# Side-chain swaps in a minibinder against the methyltransferase RsmD

A protein surface that sets methionine and tyrosine beside aspartate, glutamate and histidine poses a mixed chemical problem: a binder has to cover nonpolar atoms without stranding polar groups away from water or a partner. The target here, the 16S rRNA (guanine(966)-N(2))-methyltransferase RsmD from Bdellovibrionales, presents such a site to a helical minibinder of 92 residues. All structures are computed, and calculation rather than experiment decides whether a swap strengthens binding, weakens it or leaves it unchanged.

Target sequence: MRIISGKYKGRQLVNFKADHIRPTMDRVKETIFNKWMMYVDGAKVLDLFAGTGNLGIEALSRGAIHVTFVENNNKSMNILKENLQLLKINLSEYQIQLKDVMAFARQKSDTNYDLIFIDPPFTEKMAHDVMNAVGKSKLFGTHTRIVIESIKQERIDDTYGDLVCYDRLDYGDKFLSFFAQPE

Starting binder sequence: MELTEEEIEEVLKEFAKAAEGFLLRRRRRYEEQHGPAEIEDLLAYVSDEAMLGFVGAIRIEAQDYPPRTRRRLVEFADRLLRAHRRVKRRAQ

A model of the two together, with the target as the first chain:
Amino acid sequence: MRIISGKYKGRQLVNFKADHIRPTMDRVKETIFNKWMMYVDGAKVLDLFAGTGNLGIEALSRGAIHVTFVENNNKSMNILKENLQLLKINLSEYQIQLKDVMAFARQKSDTNYDLIFIDPPFTEKMAHDVMNAVGKSKLFGTHTRIVIESIKQERIDDTYGDLVCYDRLDYGDKFLSFFAQPE
Amino acid sequence: MELTEEEIEEVLKEFAKAAEGFLLRRRRRYEEQHGPAEIEDLLAYVSDEAMLGFVGAIRIEAQDYPPRTRRRLVEFADRLLRAHRRVKRRAQ
């Protein structure tokens, strides 16, 4: 995985051996950040199912001021930490939460994020449950933009609490769905 | 097909909201260092690189609009950049 734009543009991220470069993932990442060009700089970001940090680190490269990475897999988190150290990302710019995403979403918190990435493992069929948990949470406000990637077999509803889907993009076997709270 | 003047004003309002959000995302960091912020303080606080990037993003988004709307969005971007340069000089 390579950083597409910003202060780390062109830098190679460490990844799982089996998960090296995939053109579809680069296209998905490029689409998200093209749609959010006006919203990333200065943003407080939440990366749910952070994996090796691909989305959250791209956000930092493009000027996000802070990323909270939530990941429950130790191997992924170790690679995430390696990537943050490799890029010399300041400790003030991120927080790592080794935690189940559902447990994280259920915590009482006053933190509104500006951008939320949700990229659940497709084999677990969790996308609907994650959106439901996020929709009941305090993680978002009227300025927050949320994206979730899901396989087409999972039914992602058009609403979850106050969150409303405002765009859905078809990538063959999967969707990118974009959510916000209407004002 | 070109938008009506009323529709153009709604588009400009959305871009103005995005610009305000861009500035306000820096409020906490500014206030930790300098005390309470006015919007003009935040405008001056934004780096030249960040402002050029934001203005560039407006210009890219503008390409998806018909010619009159696109011109209005480019004018908005130009005014924002000029305002930034003006307040940056005063803050020096």

In the starting model, binder helices 1 and 3 face the target. The binder's Phe15, Ala18 and Phe54 gather around target Met38, while its Ala57 and Ile60 lie against target Met37. Binder Arg25 hydrogen-bonds to the target backbone, and binder Arg26 pairs with target Asp41. Each design is made from and compared with the baseline, the best design so far, which is initially the starting sequence.

## Lys17Phe

The Lys17Phe swap in binder helix 1 increases predicted affinity. The lysine forms a salt bridge with target Glu183, whereas the phenylalanine ring rests against target Thr142, His143 and Glu183. Elsewhere, binder Glu20 gains packing and a hydrogen bond with target His143, binder Arg26 gains a hydrogen bond to the backbone of target Asp41, and binder Arg29 leaves target Ile65. Broad ring contact, together with these adjustments, appears to be worth more than the ion pair. This design becomes the baseline.

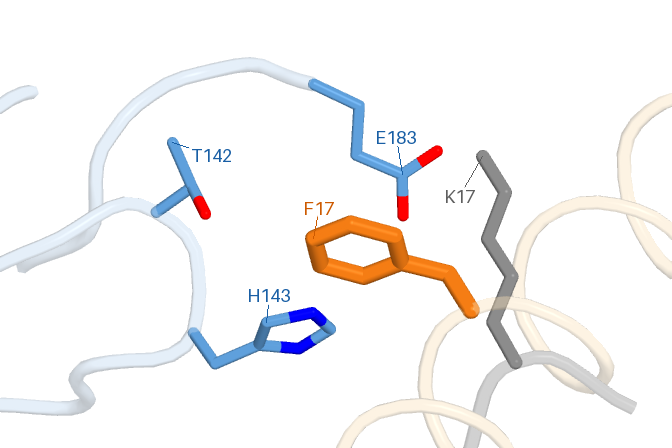
Lys17Phe, with the old side chain in gray, the new one in orange, and target Thr142, His143 and Glu183 in blue. Each close-up shows one of several predicted models, with close polar atoms joined by dashes; the description keeps to bonds found in a majority of the models.

## Glu14Arg, Ala57Gln and Val74Leu

Combining Glu14Arg, Ala57Gln and Val74Leu is strongly disfavored by the calculation. In the baseline, binder Glu14 grazes target Glu183, Ala57 sits against target Met37 and Met38, and Val74 in helix 4 makes no lasting contact. The variant cannot be placed reliably on the target, so its contacts are unknown. A larger, polar glutamine may fit poorly against the methionines, but this design does not separate the swaps.

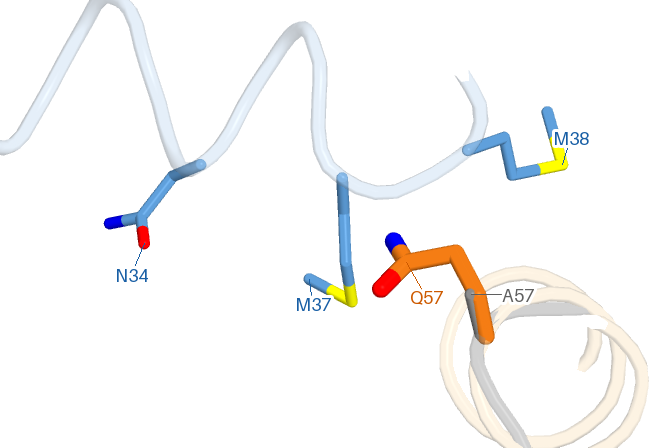
Ala57Gln, overlaid on the baseline pose, beside target Asn34, Met37 and Met38.

## Glu20Lys

With Glu20Lys alone, the modelled interaction gets much weaker. The helix 1 glutamate lies against target His143 and hydrogen-bonds to it, while the lysine variant has no dependable binding geometry. Lysine reverses the charge, lengthens the side chain and cannot accept a hydrogen bond, any of which might suit this histidine poorly. The baseline keeps Glu20.

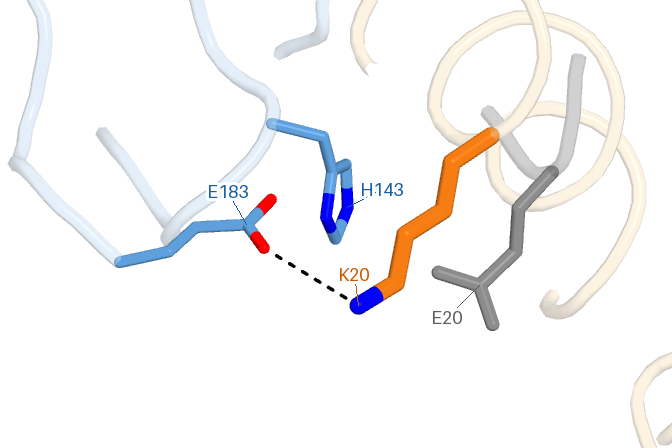
Glu20Lys near target His143 and Glu183.

## Phe17Trp, Arg26Gln and Asp48Glu

Predicted affinity decreases sharply for the design carrying Phe17Trp, Arg26Gln and Asp48Glu. No trustworthy complex emerges, leaving only the old contacts as a guide. Tryptophan enlarges the ring that lies on target Thr142, His143 and Glu183, and glutamine removes the charge that pairs with target Asp41. Either could be costly, whereas binder Asp48 has no persistent contact to lose. None of the swaps is kept.

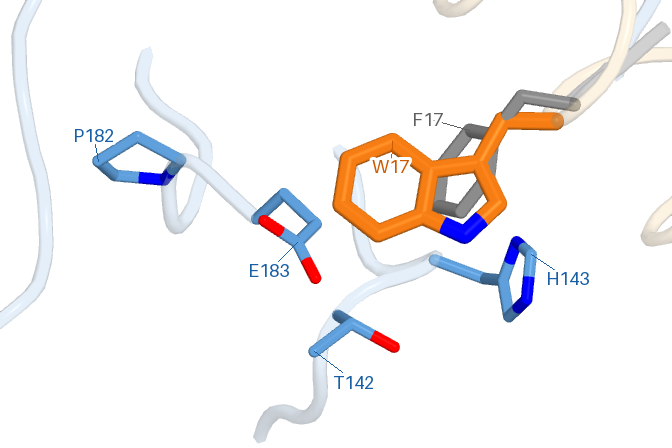
Phe17Trp with target Thr142, His143, Pro182 and Glu183.

## Ala18Trp, Leu24His and Ala57Leu

The calculation heavily disfavors Ala18Trp, Leu24His and Ala57Leu together. Beforehand, binder Ala18 nestles against target Met38 and Tyr39, Ala57 meets both target methionines, and Leu24 only brushes target His143. The variant's position on the target is uncertain. Where an alanine already reaches the target there is often little spare room, so crowding at position 18 or 57 is a plausible cause.

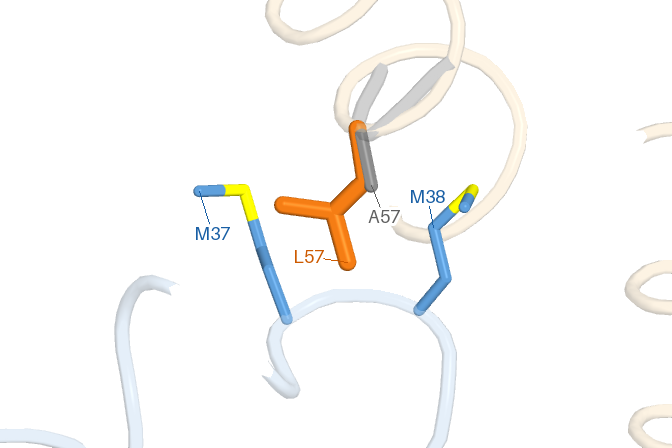
Ala57Leu, superimposed on the baseline pose, with target Met37 and Met38.

## Met1Glu, Phe17His and Arg26Tyr

A design with Met1Glu, Phe17His and Arg26Tyr gives a far weaker modelled interaction. Its bound arrangement is unresolved. Binder Met1 lies in a loop with no stable target contact, which makes the other swaps likelier causes. Histidine offers a smaller, more polar ring to the patch around target His143, and tyrosine cannot reproduce the salt bridge to target Asp41.

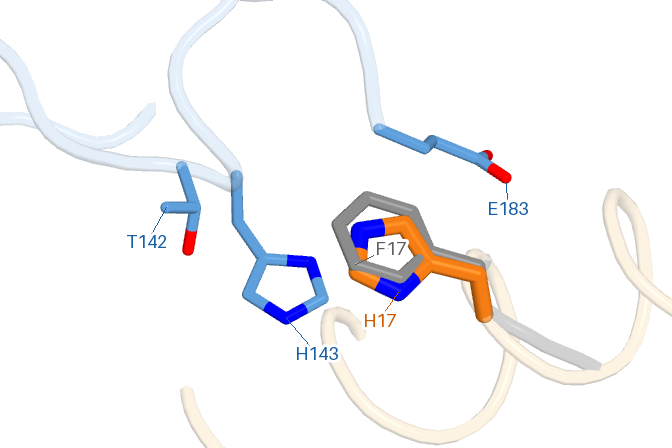
Phe17His, placed on the baseline pose, near target Thr142, His143 and Glu183.

## Phe15Val

Phe15Val decreases predicted affinity. The phenylalanine reaches from helix 1 to target Met38, but valine holds no consistent contact with the target. Aromatic rings pair well with the polarizable sulfur of methionine, and valine, although also nonpolar, is probably too short to span the gap. Phe15 stays.

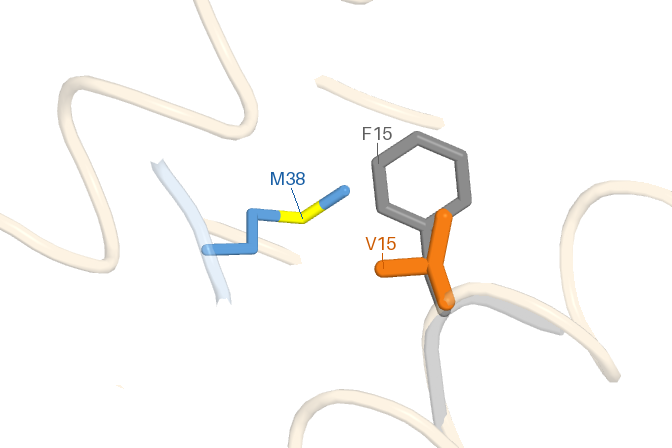
Phe15Val beside target Met38.

## Glu14His, Arg26Lys and Ala50Asn

Glu14His, Arg26Lys and Ala50Asn jointly bring a large decrease in predicted affinity. In the baseline, binder Glu14 and Ala50 only skim target Glu183 and Asp41, respectively, while Arg26 engages both the side chain and backbone of that aspartate. The variant yields no reliable contacts. Lysine preserves the charge but lacks arginine's broad hydrogen-bonding group, which may matter, although the accompanying swaps could also be responsible.

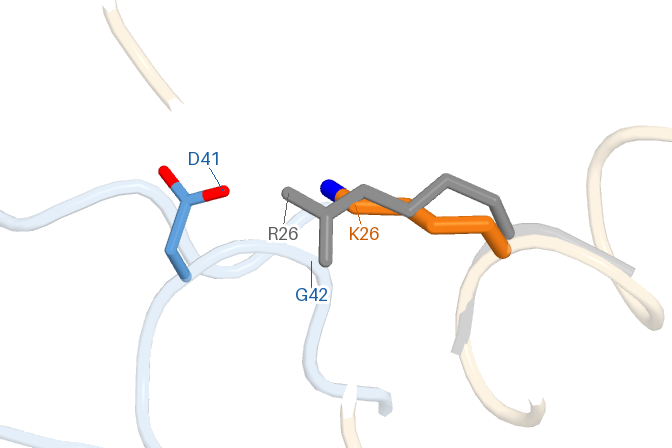
Arg26Lys, overlaid on the baseline pose, with target Asp41 and Gly42.

## Glu61Leu

The Glu61Leu swap in helix 3 is favored by the calculation. Glutamate makes only glancing contact with target Asn34, Met37 and Met38, whereas leucine settles against Met38. Binder Ala57 loses its own contact with that methionine. Replacing a carboxylate with hydrocarbon probably gives this nonpolar patch a more compatible cover. Leu61 joins Phe17 in the baseline.

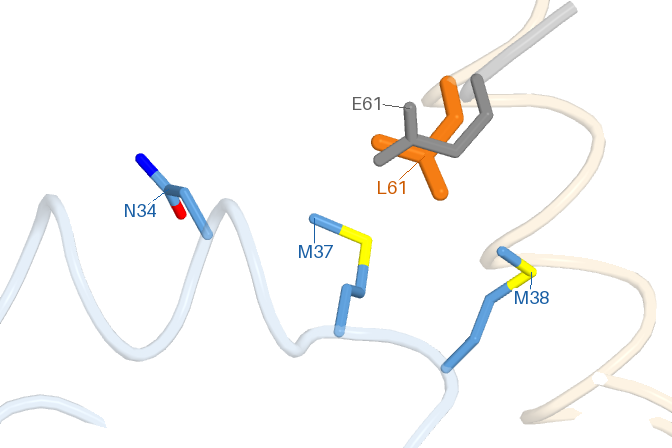
Glu61Leu next to target Asn34, Met37 and Met38.

## Arg26Tyr, Ile39Leu and Ala50Ser

The modelled interaction becomes much weaker when Arg26Tyr, Ile39Leu and Ala50Ser are introduced together. The variant has no well-defined placement. In the baseline, Ile39 in binder helix 2 has no regular target contact and Ala50 scarcely reaches target Asp41. Losing the salt bridge and backbone hydrogen bond from Arg26 to that aspartate is therefore the leading explanation, though this design alone cannot establish it.

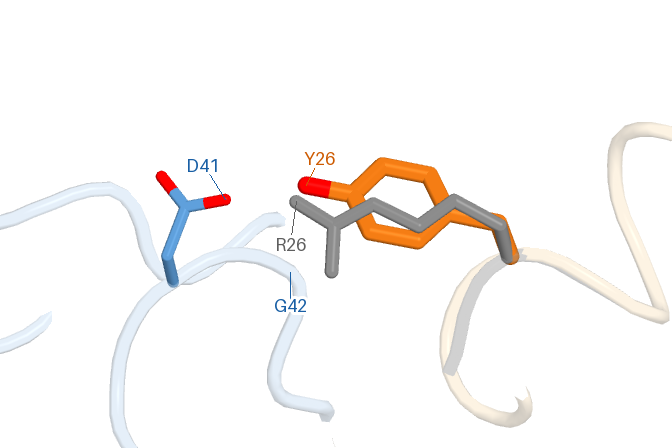
Arg26Tyr from the combined variant, superimposed on the baseline pose, near target Asp41 and Gly42.

## Arg26Tyr

Arg26Tyr by itself is also strongly disfavored by the calculation. The arginine's hold on target Asp41 is removed, and again no credible complex results. This swap is thus sufficient for a large loss without Ile39Leu or Ala50Ser. The glutamine, lysine and tyrosine designs are all consistent with a need for arginine's combination of charge and hydrogen-bond geometry, but only tyrosine is tested alone.

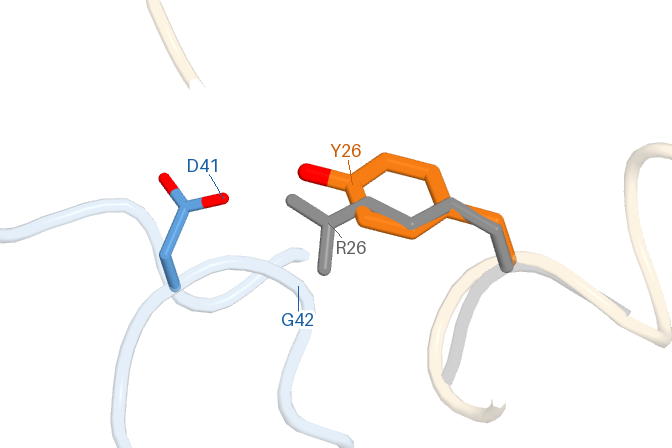
Arg26Tyr alone, placed on the baseline pose, near target Asp41 and Gly42.

## Phe17Glu, Phe54Ile and Leu61Val

With Phe17Glu, Phe54Ile and Leu61Val, predicted affinity decreases steeply. Baseline Phe17 touches target His143 and Glu183, and binder Phe54 and Leu61 both press against target Met38. The new contacts cannot be assigned. Glutamate may repel target Glu183, while the smaller, beta-branched isoleucine and valine may uncover the methionine, but their separate effects are unknown.

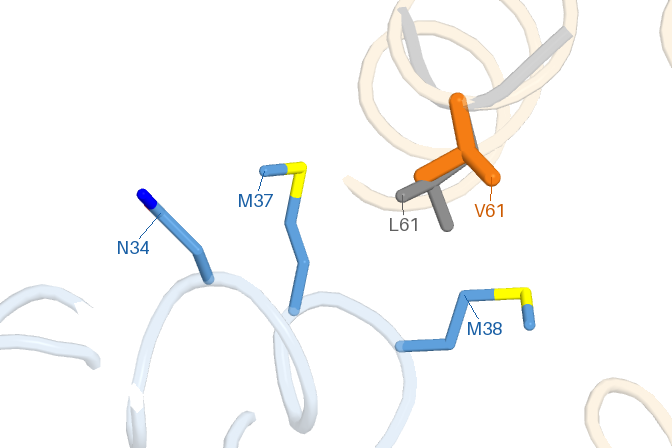
Leu61Val, overlaid on the baseline pose, with target Asn34, Met37 and Met38.

## Ile58Leu

Ile58Leu makes the modelled interaction far weaker. The helix 3 isoleucine lies at the fringe of target Met38. Leucine makes fuller contact with it, but binder Phe15 loses its contact with the same methionine. The altered branching may displace a more useful partner, in line with the Phe15Val result, although the contacts do not explain why this loss is larger. The baseline is unchanged.

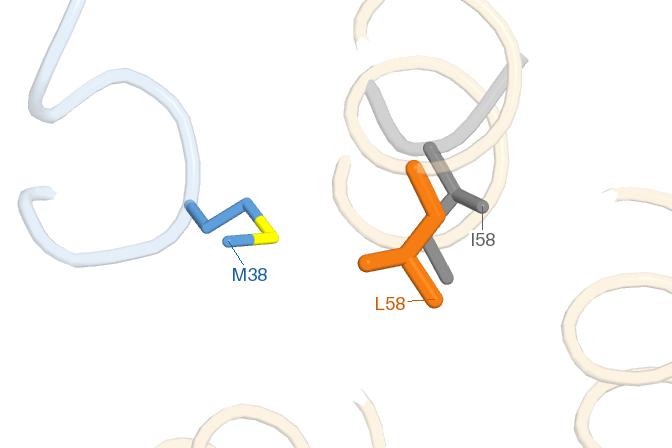
Ile58Leu beside target Met38.

## Leu24Glu, Ala50Ser and Ile58Val

Together, Leu24Glu, Ala50Ser and Ile58Val make the modelled interaction stronger. Ser50 in helix 3 hydrogen-bonds to target Asp41, which alanine hardly reaches. Binder Glu24 gives up leucine's faint contact with target His143, and Val58 remains marginal to target Met38. The serine hydroxyl is an attractive explanation, but no design isolates it.

Binder Glu20 also loses its hydrogen bond to target His143, suggesting that the Glu20Lys penalty involves more than that bond. All three swaps enter the baseline.

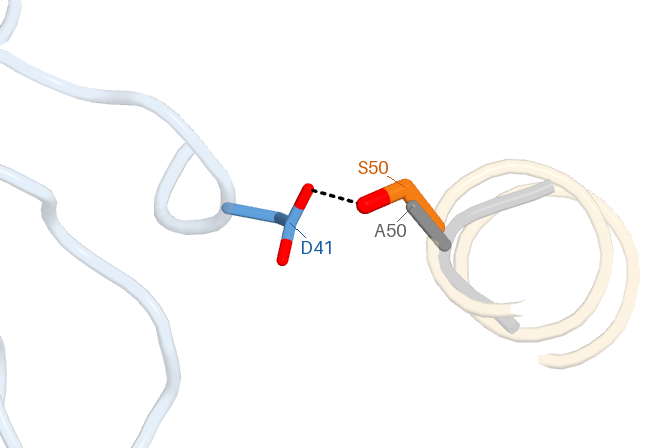
Ala50Ser with target Asp41.

## Phe17Lys

Phe17Lys, which restores the starting residue, decreases predicted affinity. Lysine touches target Glu183 and recovers the salt bridge, but the ring's contacts with target Thr142 and His143 disappear, as does the packing of binder Glu20 against that histidine. Binder Phe22 and Arg26 gain packing against target Asp41, apparently without making up the difference. The preference for phenylalanine thus holds in both backgrounds, and Phe17 is retained.

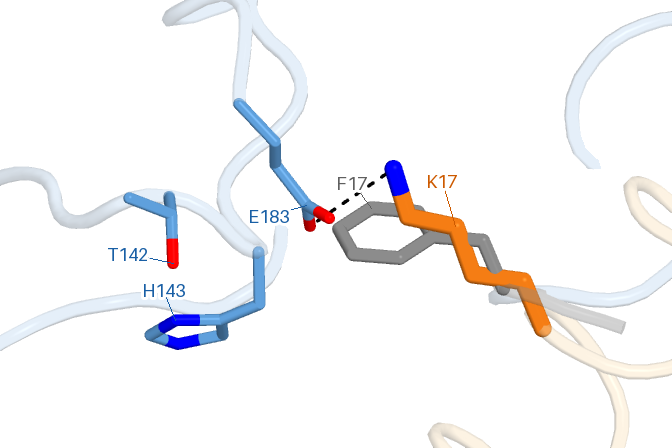
Phe17Lys near target Thr142, His143 and Glu183.

## Ala57Leu

On its own, Ala57Leu is heavily disfavored by the calculation. Both alanine and leucine contact target Met37, but with leucine present, binder Ile60 no longer does. The larger side chain probably obstructs its neighbor one helical turn away. Limited room would also fit the earlier combined designs with glutamine or leucine here, and the baseline keeps alanine.

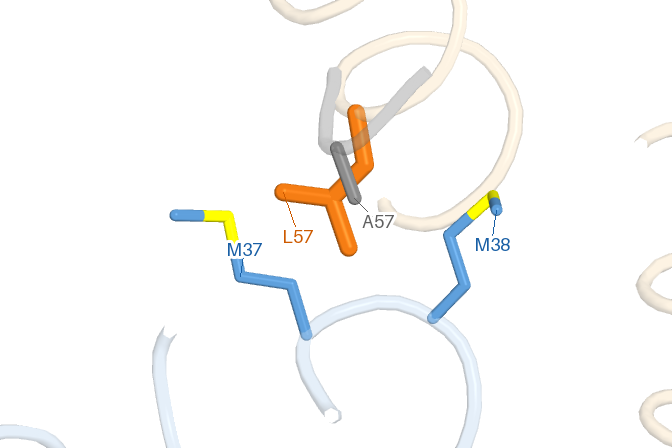
Ala57Leu beside target Met37 and Met38.

## The resulting design

The best design overall carries Lys17Phe, Leu24Glu, Ala50Ser, Ile58Val and Glu61Leu. The calculation favors it by a wide margin over the start, and its interface is predicted with confidence.

Final binder sequence: MELTEEEIEEVLKEFAFAAEGFLERRRRRYEEQHGPAEIEDLLAYVSDESMLGFVGAVRILAQDYPPRTRRRLVEFADRLLRAHRRVKRRAQ

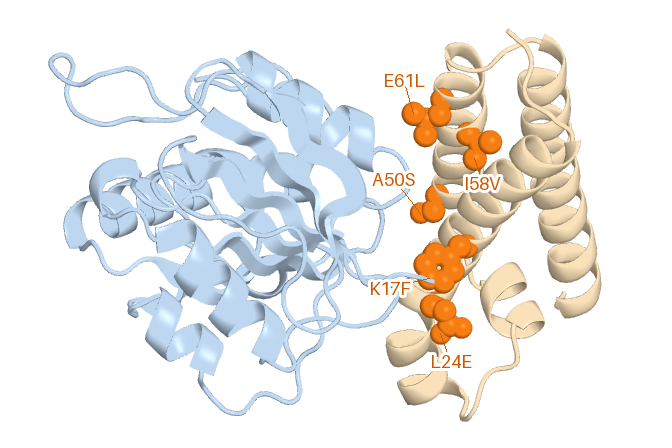
The whole final complex, with the target in pale blue, the binder in pale orange and side chains that differ from the start as orange spheres.

## What this target wants from a binder

Around target Met37 and Met38, the predictions favor a closely fitted nonpolar surface, supplied by binder Phe15, Ala18, Phe54, Ala57, Ile60 and Leu61. Individual swaps support a large ring at 15, leucine at 61 and a small residue at 57. Leucine at 57 or 58 is best avoided, since each costs another binder residue its methionine contact.

At target Asp41, the favored design offers a positive charge and hydrogen-bond donors through binder Arg26 and Ser50, with firmer evidence for the arginine. Binder Arg25 bonds to the backbone of target Met38 and Asp41, although no swap tests its contribution. The possible repulsion between binder Arg28 and nearby target Lys44 is likewise untested.

Beside target Thr142, His143 and Glu183, the predictions favor phenylalanine at binder position 17 and glutamate at 20. They disfavor lysine at either position, even where it can form a salt bridge.